An arginine in a loop near the N-terminus of arsenate reductase was the most distinctive residue of the site, a long, positively charged side chain reached by both the third and fourth helices of a 94-residue minibinder. Nothing was measured here: all structures and outcomes were computational predictions.

Target sequence: MSEITIWHNPRCAKSRQTLELLRARGIEPKIVEYLKARPSVEQLRDAAKKLSARPADMMRKKEPAWRERDLNNAESDDDLFEAMFHEPVLIERPIVFRGDTAVIGRPPEAVLAII

Starting binder sequence: MSSLEEEFIRALRRHLEAVREGRGSPEEFKERFFEEMIELLERLGRQAGGVSDSNYFTWKQEILIAFSDYVDGDIDDEDAERIAREIAEEIRRQ

Computed backbone of the complex, before any changes:
């Protein structure tokens, strides 16, 4: 069976609700607190691939860091991955991974699609 | 709670009140918050005898994201204040 991993922020209600939903289904995921154990650029690239998304689709665009780094004018996806590595506040949470797929738990019930 | 910790919480409350009263745009609220609260967070770390760059980075990201969530309506005043108190407490205990 594929291991389930959650990129978790315990201070975020939707991240907690997603974790609770997994646990209610008998799943104890590997918990990664991404603000402490920052994902590498390679891990971020892998996340976008598993989400079947462009990096901008996994980012919090209303953050000052988005504007300050002029990310609307980013020349490549690599600029966005570098930005997320240096500014984890830009990473949308939670992200739940299973095998080759991932989903953003917003709403938390979205995680049901991959468990 | 130290006098600097009290100042940090009082500053947070002023920013929450500004949002509640609509005294700016979402972007302005977040920018003002960043300018004031990051300086206070740095002072809290110095008061605690210095903090590792890793812990400071984490706490900075956590307080910014909490306030941003508040501005965007994802959490309420009680949650935002609780998170700020937890961060200040973690800095004190490290």
């Amino acid at each position: 069976m594929s291991e389930i991993t959650i990129w978790h922020n315990p201070r975020c209600a939707k991240s907690r609700q997603t974790l609770e939903l997994l646990r209610a289904r008998g799943i104890e995921p590997k918990i990664v607190e991404y603000l402490k154990a920052r994902p590498s650029v390679e891990q971020l690239r892998d996340a976008a691939k598993k989400l079947s998304a462009r990096p901008a689709d996994m980012m919090r665009k209303k953050e000052p860091a988005w504007r300050e780094r002029d990310l609307n004018n980013a020349e490549s996806d690599d600029d966005l991955f570098e930005a997320m590595f240096h500014e984890p506040v830009l990473i949308e949470r939670p992200i739940v991974f299973r095998g080759d797929t991932a989903v953003i738990g917003r709403p938390p019930e979205a995680v049901l699609a991959i468990i | 709670m130290s006098s600097l910790e009290e100042e940090f919480i009082r500053a947070l409350r002023r920013h929450l009140e500004a949002v509640r009263e609509g005294r700016g745009s979402p972007e302005e609220f977040k920018e003002r918050f960043f300018e004031e609260m990051i300086e206070l967070l740095e002072r809290l770390g110095r008061q605690a005898g210095g903090v590792s760059d890793s812990n400071y980075f984490t706490w900075k990201q956590e307080i910014l994201i909490a306030f941003s969530d508040y501005v965007d309506g994802d959490i309420d005043d009680e949650d935002a204040e609780r998170i700020a108190r937890e961060i200040a407490e973690e800095i004190r205990r490290q």

That arginine, the target's R11, formed salt bridges with binder E62 and E90 and lay against binder I83. Along binder helix 3, F57, T58, Q61 and I65 covered the target's surface around L35, P88 and V89, while D69 paired with target R60 and R93. Helix 2 met target K62, P64 and R67. This design served as the current lead at the outset.

## Mutant 1: D69W

D69W ranked far lower than the starting design. The aspartate had formed salt bridges with target R60 and R93, and with tryptophan there the binder could not be placed reliably. Lost charge, added bulk or both probably made it a poor partner for these arginines.

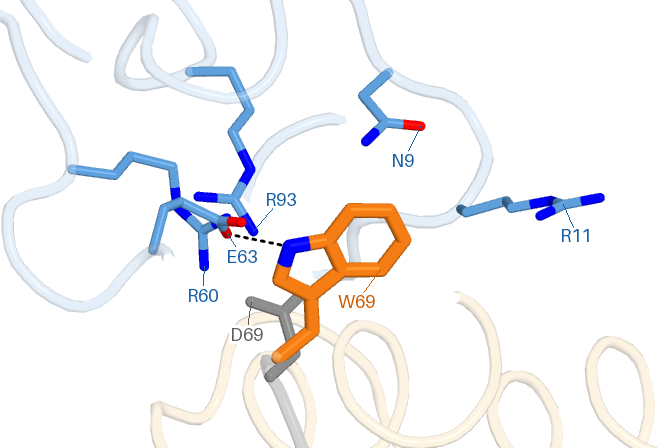
D69W, with the old side chain in gray, the new one in orange, and target residues including R60 and R93 in blue. Throughout, dashed lines are the polar contacts of just the one model drawn; some don't hold up in repeat predictions, and the text doesn't count them.

## Mutant 2: F57Y, E62A, I83L, E90L

Together, F57Y, E62A, I83L and E90L ranked far below the current lead. Binder E62, I83 and E90 had surrounded target R11, while F57 had rested on target R38 and P88. No dependable complex emerged. Stripping acids from around R11 was a plausible cause, although the replacements could not be judged separately.

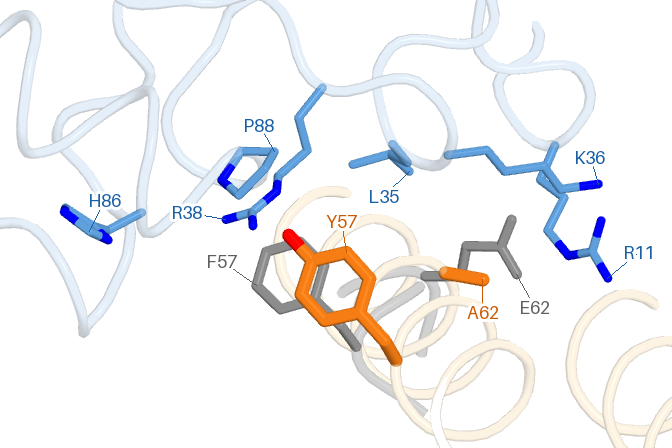
F57Y and E62A laid onto the earlier design's pose, near target R11, R38 and P88.

## Mutant 3: F34R

F34R ranked higher and became the current lead. The phenylalanine, on helix 2, had made no lasting contact with the target. The arginine lay against target P64 and formed salt bridges with E68 and E87, which suggested that a long, positive side chain suited this acidic patch. Elsewhere, binder D72 no longer sat close to the like charge of target E63, and binder D74 lost its salt bridge to target R106.

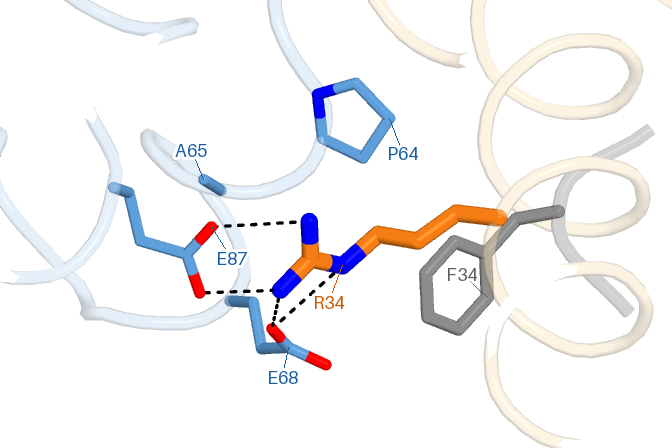
F34R beside target P64, E68 and E87.

## Mutant 4: F57S, K60R, E62D, L64I

The helix 3 replacements F57S, K60R, E62D and L64I ranked much lower than the F34R lead, and the binder's position became uncertain. Binder K60 and L64 had only grazed the target. Likelier causes were the loss of the ring that covered target R38 and P88, or the shortening of the acid that reached target R11.

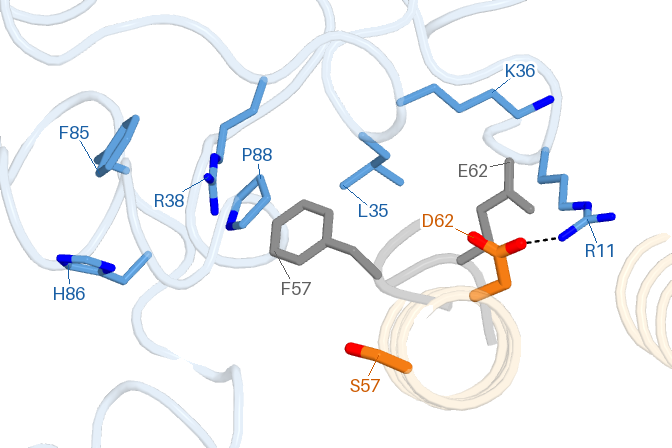
E62D and F57S with target R11, L35, R38 and P88.

## Mutant 5: K30V, F57Y, E86W, E90M

Combining K30V, F57Y, E86W and E90M gave a far lower rank, with no trustworthy arrangement of the chains. In the current lead, K30 hydrogen-bonded to the backbone of target K62, and both E86 and E90 paired with target R11. Hydrophobic side chains could not reproduce those interactions, which may have explained the drop.

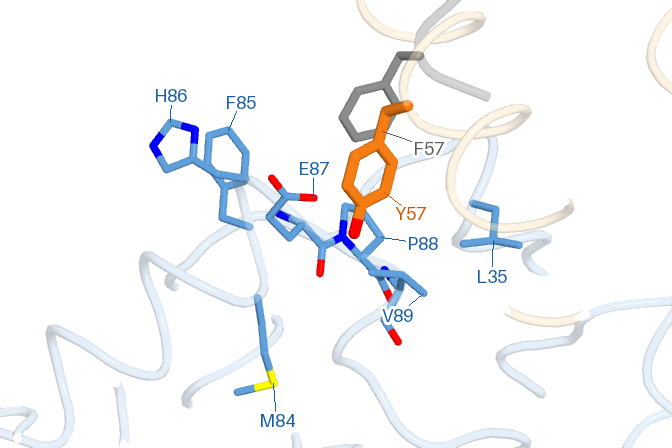
F57Y superimposed on the earlier design's pose, near target H86, E87 and P88.

## Mutant 6: S25N, E27R, R34E, F57Y

With S25N, E27R, R34E and F57Y, the design ranked far lower and had no well-defined placement. Binder E27 had paired with target R67, and binder R34 with target E68 and E87, so the charge reversals could have turned attraction into repulsion. S25, in a binder loop, had no regular partner.

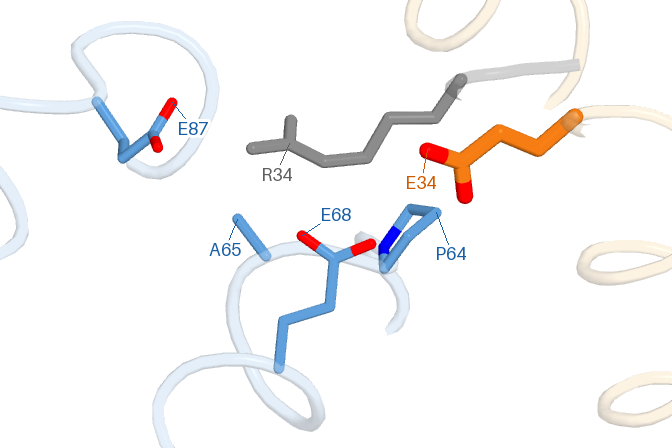
R34E with target P64, E68 and E87.

## Mutant 7: D79E

D79E ranked about level with the current lead and was not kept. The aspartate on helix 4 had no persistent contact, whereas the longer glutamate formed a salt bridge with target R16. The bridge from binder E27 to target R67 disappeared, perhaps offsetting that gain.

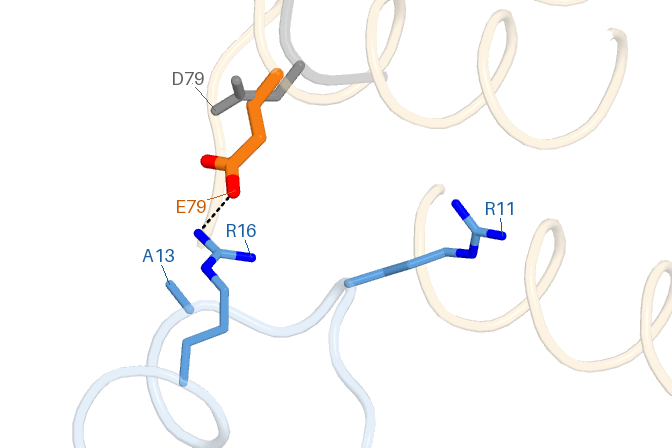
D79E near target R11, A13 and R16.

## Mutant 8: R34D, Q61L, E62R, I65V

A much lower rank followed R34D, Q61L, E62R and I65V, and the model settled on no convincing complex. Charges were reversed opposite target E68, E87 and R11. Leucine lacked the amide of Q61, which had hydrogen-bonded to the backbone of target V89, and valine offered less surface than I65 to target R60, V89 and R93. Any of these could have contributed.

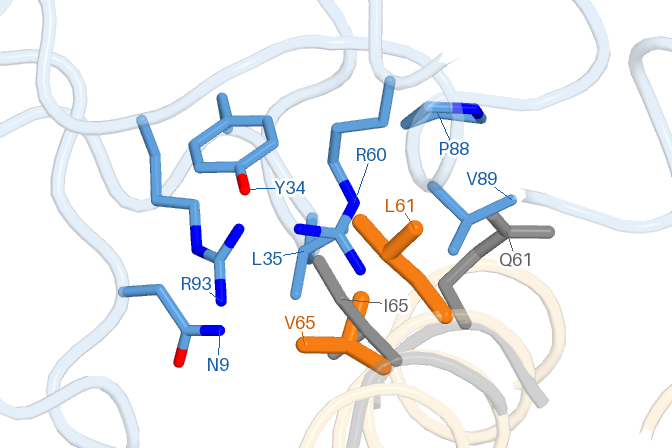
Q61L and I65V laid onto the earlier design's pose, among target L35, R60, V89 and R93.

## Mutant 9: K30I, I65D, D72W, I87Q

The mutant carrying K30I, I65D, D72W and I87Q ranked far lower, with its docking unresolved. Binder D72 and I87 had been marginal to the interface. Suspicion fell more on losing the K30 hydrogen bond to target K62, and on putting a charge where I65 had met the nonpolar target V89.

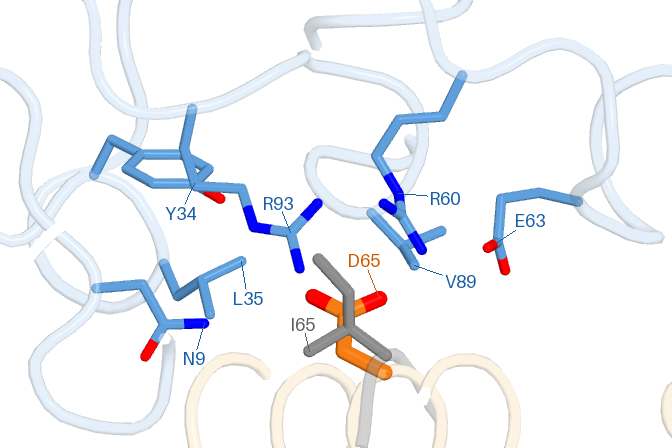
I65D overlaid on the earlier design's pose, with target R60, V89 and R93.

## Mutant 10: I38V

I38V left the rank essentially unchanged and was not carried forward. Neither side chain at this helix 2 position made sustained contact with the target. Binder D74 regained its salt bridge to target R106, while binder R34 and Q61 lost their packing against target P64 and E87, respectively.

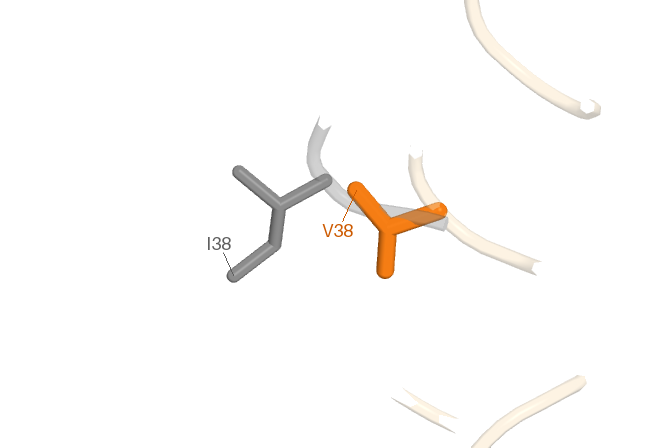
I38V, with no target residue near enough to be drawn.

## Mutant 11: E90L

On its own, E90L ranked lower than the current lead. The glutamate on helix 4 had formed a salt bridge with target R11, which the leucine only brushed. A nonpolar side chain was apparently no substitute for negative charge beside this arginine.

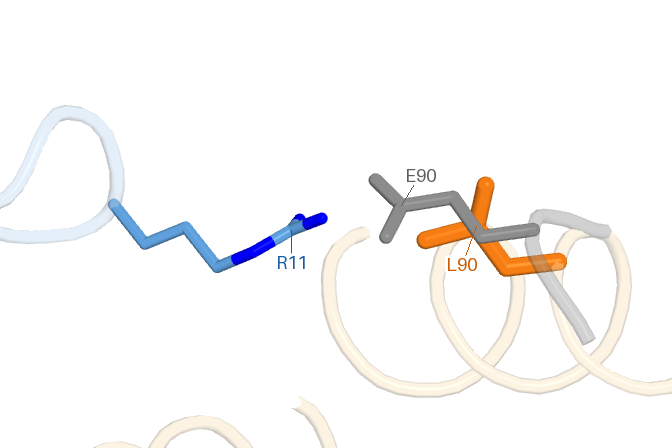
E90L beside target R11.

## Mutant 12: K30L

The single replacement K30L ranked far lower, and no reliable binding mode was predicted. The lysine had lain along target P64 and hydrogen-bonded to the backbone of K62. Leucine still offered hydrocarbon for packing but was shorter and had no amino group, which pointed to the importance of lysine's reach and polar tip.

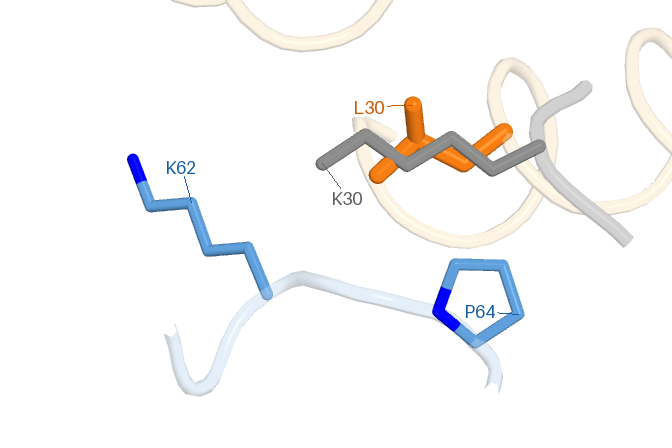
K30L with target K62 and P64.

## Mutant 13: R34K, F57Y, Q61E, D69E

R34K, F57Y, Q61E and D69E ranked far below the current lead, leaving the interface undefined. Each resembled the residue it replaced. However, Q61E removed a side-chain hydrogen-bond donor near the backbone of target V89 and added an acid near target E87, while R34K and D69E altered the reach of salt-bridging groups. Exact geometry may have mattered, but no single cause was isolated.

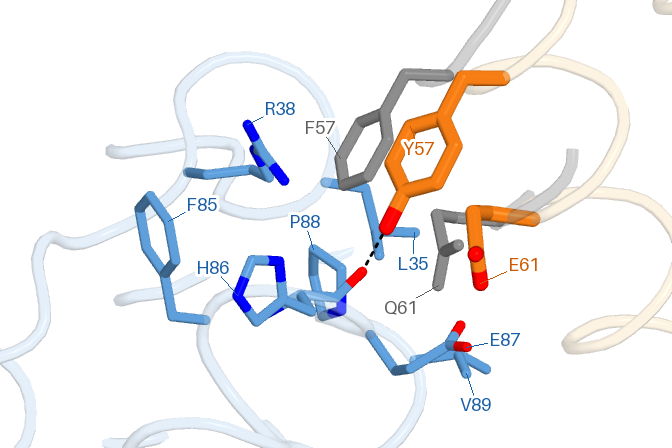
F57Y and Q61E near target L35, E87, P88 and V89.

## Mutant 14: E27S, L64V, D74P, E90Q

The rank was much lower with E27S, L64V, D74P and E90Q, and the binder found no clear seat on the target. Neutral side chains replaced the acids that had paired with target R67 and R11, the latter change echoing E90L. Binder L64 and D74 had made only glancing contacts, though proline might also have reshaped the loop at position 74.

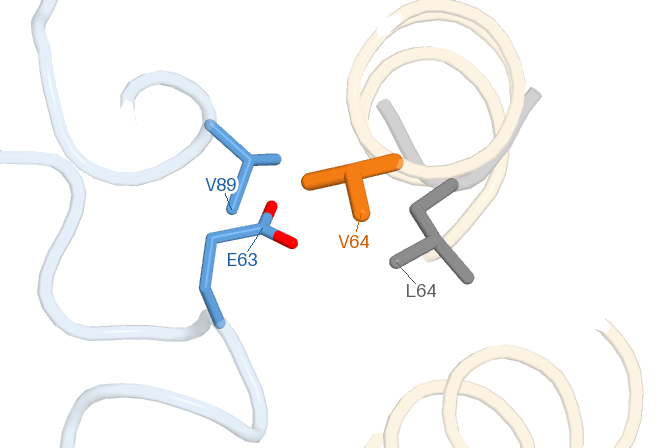
L64V laid onto the earlier design's pose, beside target E63 and V89.

## Mutant 15: E62R

E62R alone ranked far lower. The glutamate on helix 3 had paired with target R11 and leaned on L35; with arginine, the complex could not be predicted with confidence. A larger, positive side chain facing R11 probably brought repulsion as well as the loss of the salt bridge.

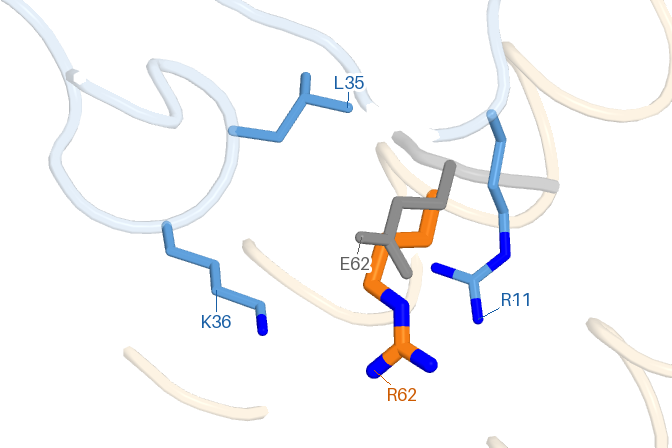
E62R with target R11, L35 and K36.

## Mutant 16: E62A, L64D, I65E, I83A

As a set, E62A, L64D, I65E and I83A ranked much lower and gave no credible placement. The alanines cut back side chains that had contacted target R11, and the new acids replaced hydrophobic binder residues near target V89. Although target R60 and R93 were nearby, an acid at position 65 did not rescue this combination.

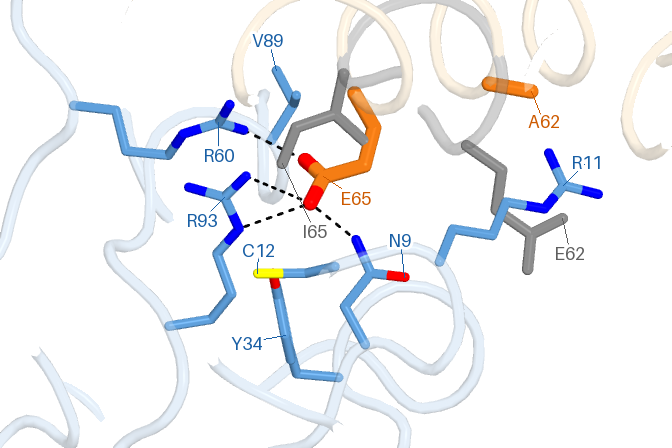
I65E and E62A among target R11, R60, V89 and R93.

## Mutant 17: N55D, Y56F, T58V, D79E

With N55D, Y56F, T58V and D79E, the design ranked higher, and all four joined F34R in the current lead. On helix 3, T58 had hydrogen-bonded to the backbone of target L35 and touched K36; the similarly shaped but nonpolar valine nestled against both. Binder E79 reached target R16, while positions 55 and 56 had no consistent contact before or after. Since D79E alone had made little difference, hydrophobic packing by V58 was a plausible but unproven contributor.

Elsewhere, binder D74 gained a salt bridge to target R106. Binder R34 lost target P64 and E87, binder E31 exchanged its bridge to target R67 for proximity to the acidic E68, and binder R82 approached target R16. These mixed shifts did not clearly explain the gain.

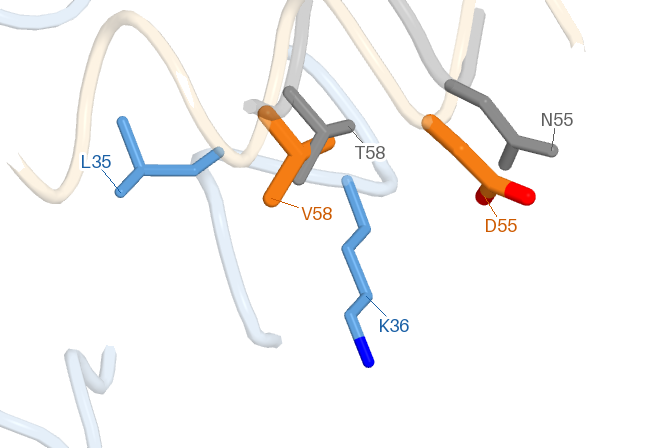
T58V and N55D with target L35 and K36.

## Mutant 18: E31R, F57Y, E62A, D74E

Against the new lead, E31R, F57Y, E62A and D74E ranked far lower. Binder Y57 retained the packing against target R38 and P88, and E74 kept the bridge to target R106. Binder R31 removed the like-charge pairing with target E68 but only skimmed P64. The clearest loss, and so the likeliest cause, was the salt bridge to target R11, which alanine scarcely reached.

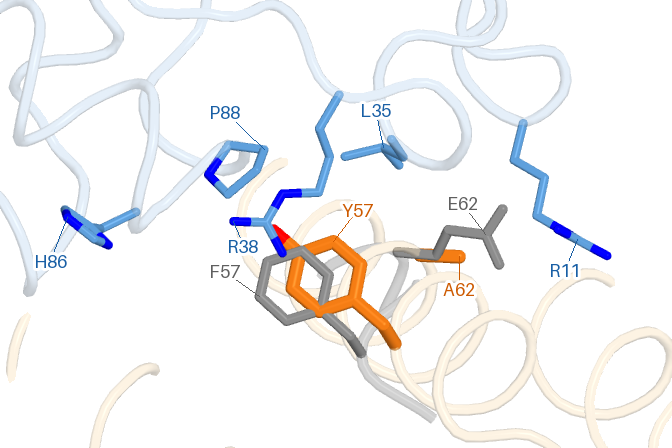
F57Y and E62A with target R11, L35, R38 and P88.

## Mutant 19: E27R, F57Y, E62A, S68D

E27R, F57Y, E62A and S68D together ranked much lower, so the current lead stood. The predicted complex was too uncertain to read. Besides removing a partner of target R11, the replacements risked repulsion where binder E27 had paired with target R67 and where binder S68 had hydrogen-bonded to target E63.

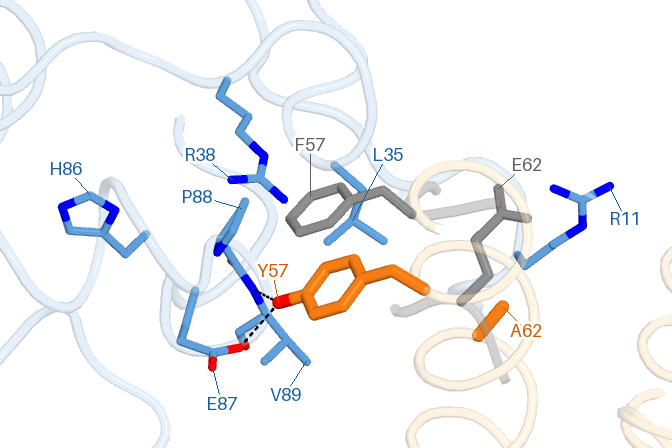
F57Y and E62A near target R11, R38, P88 and V89.

## Final design

Mutant 17 was the best overall. It carried F34R, N55D, Y56F, T58V and D79E, ranked far higher than the start, and had a confidently predicted interface.

Final binder sequence: MSSLEEEFIRALRRHLEAVREGRGSPEEFKERFREEMIELLERLGRQAGGVSDSDFFVWKQEILIAFSDYVDGDIDDEEAERIAREIAEEIRRQ

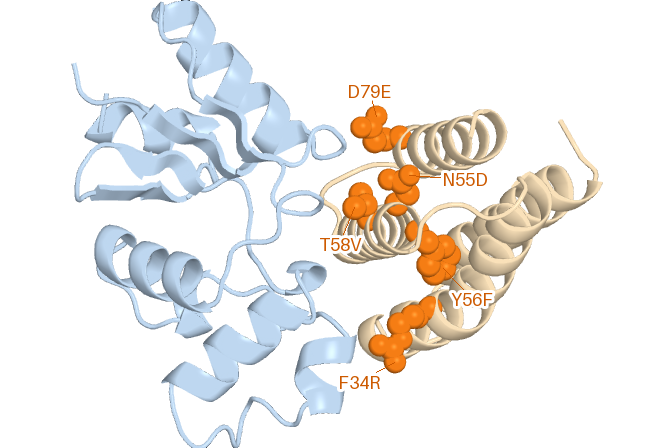
The whole final complex, with the target in pale blue, the binder in pale orange, and side chains that differ from the start as orange spheres.

## What the predictions favored

The predictions favored acids facing the target's arginines. Single replacements supported glutamate at binder positions 62 and 90, opposite target R11, and aspartate at 69, opposite target R60 and R93. Binder E86, I83 and I87 completed the surroundings of R11. On helix 2, the predictions favored long, basic side chains at 30 and 34: lysine reaching the backbone of target K62, and arginine reaching target E68.

On helix 3, the best design placed hydrophobic F57, V58 and I65 over the target patch formed by L35, P88 and V89, with binder Q61 and S68 supplying hydrogen bonds. The evidence here was weaker, because these positions changed only in groups. F57Y appeared only in mutants that ranked far lower, but was never tested alone.

The changes to avoid were hydrophobic replacements like K30L, D69W and E90L, and a positive charge at binder position 62. Reversing other paired charges also looked unfavorable, though only in combinations. Adding a salt bridge, as D79E did, was not by itself enough to raise the predicted rank.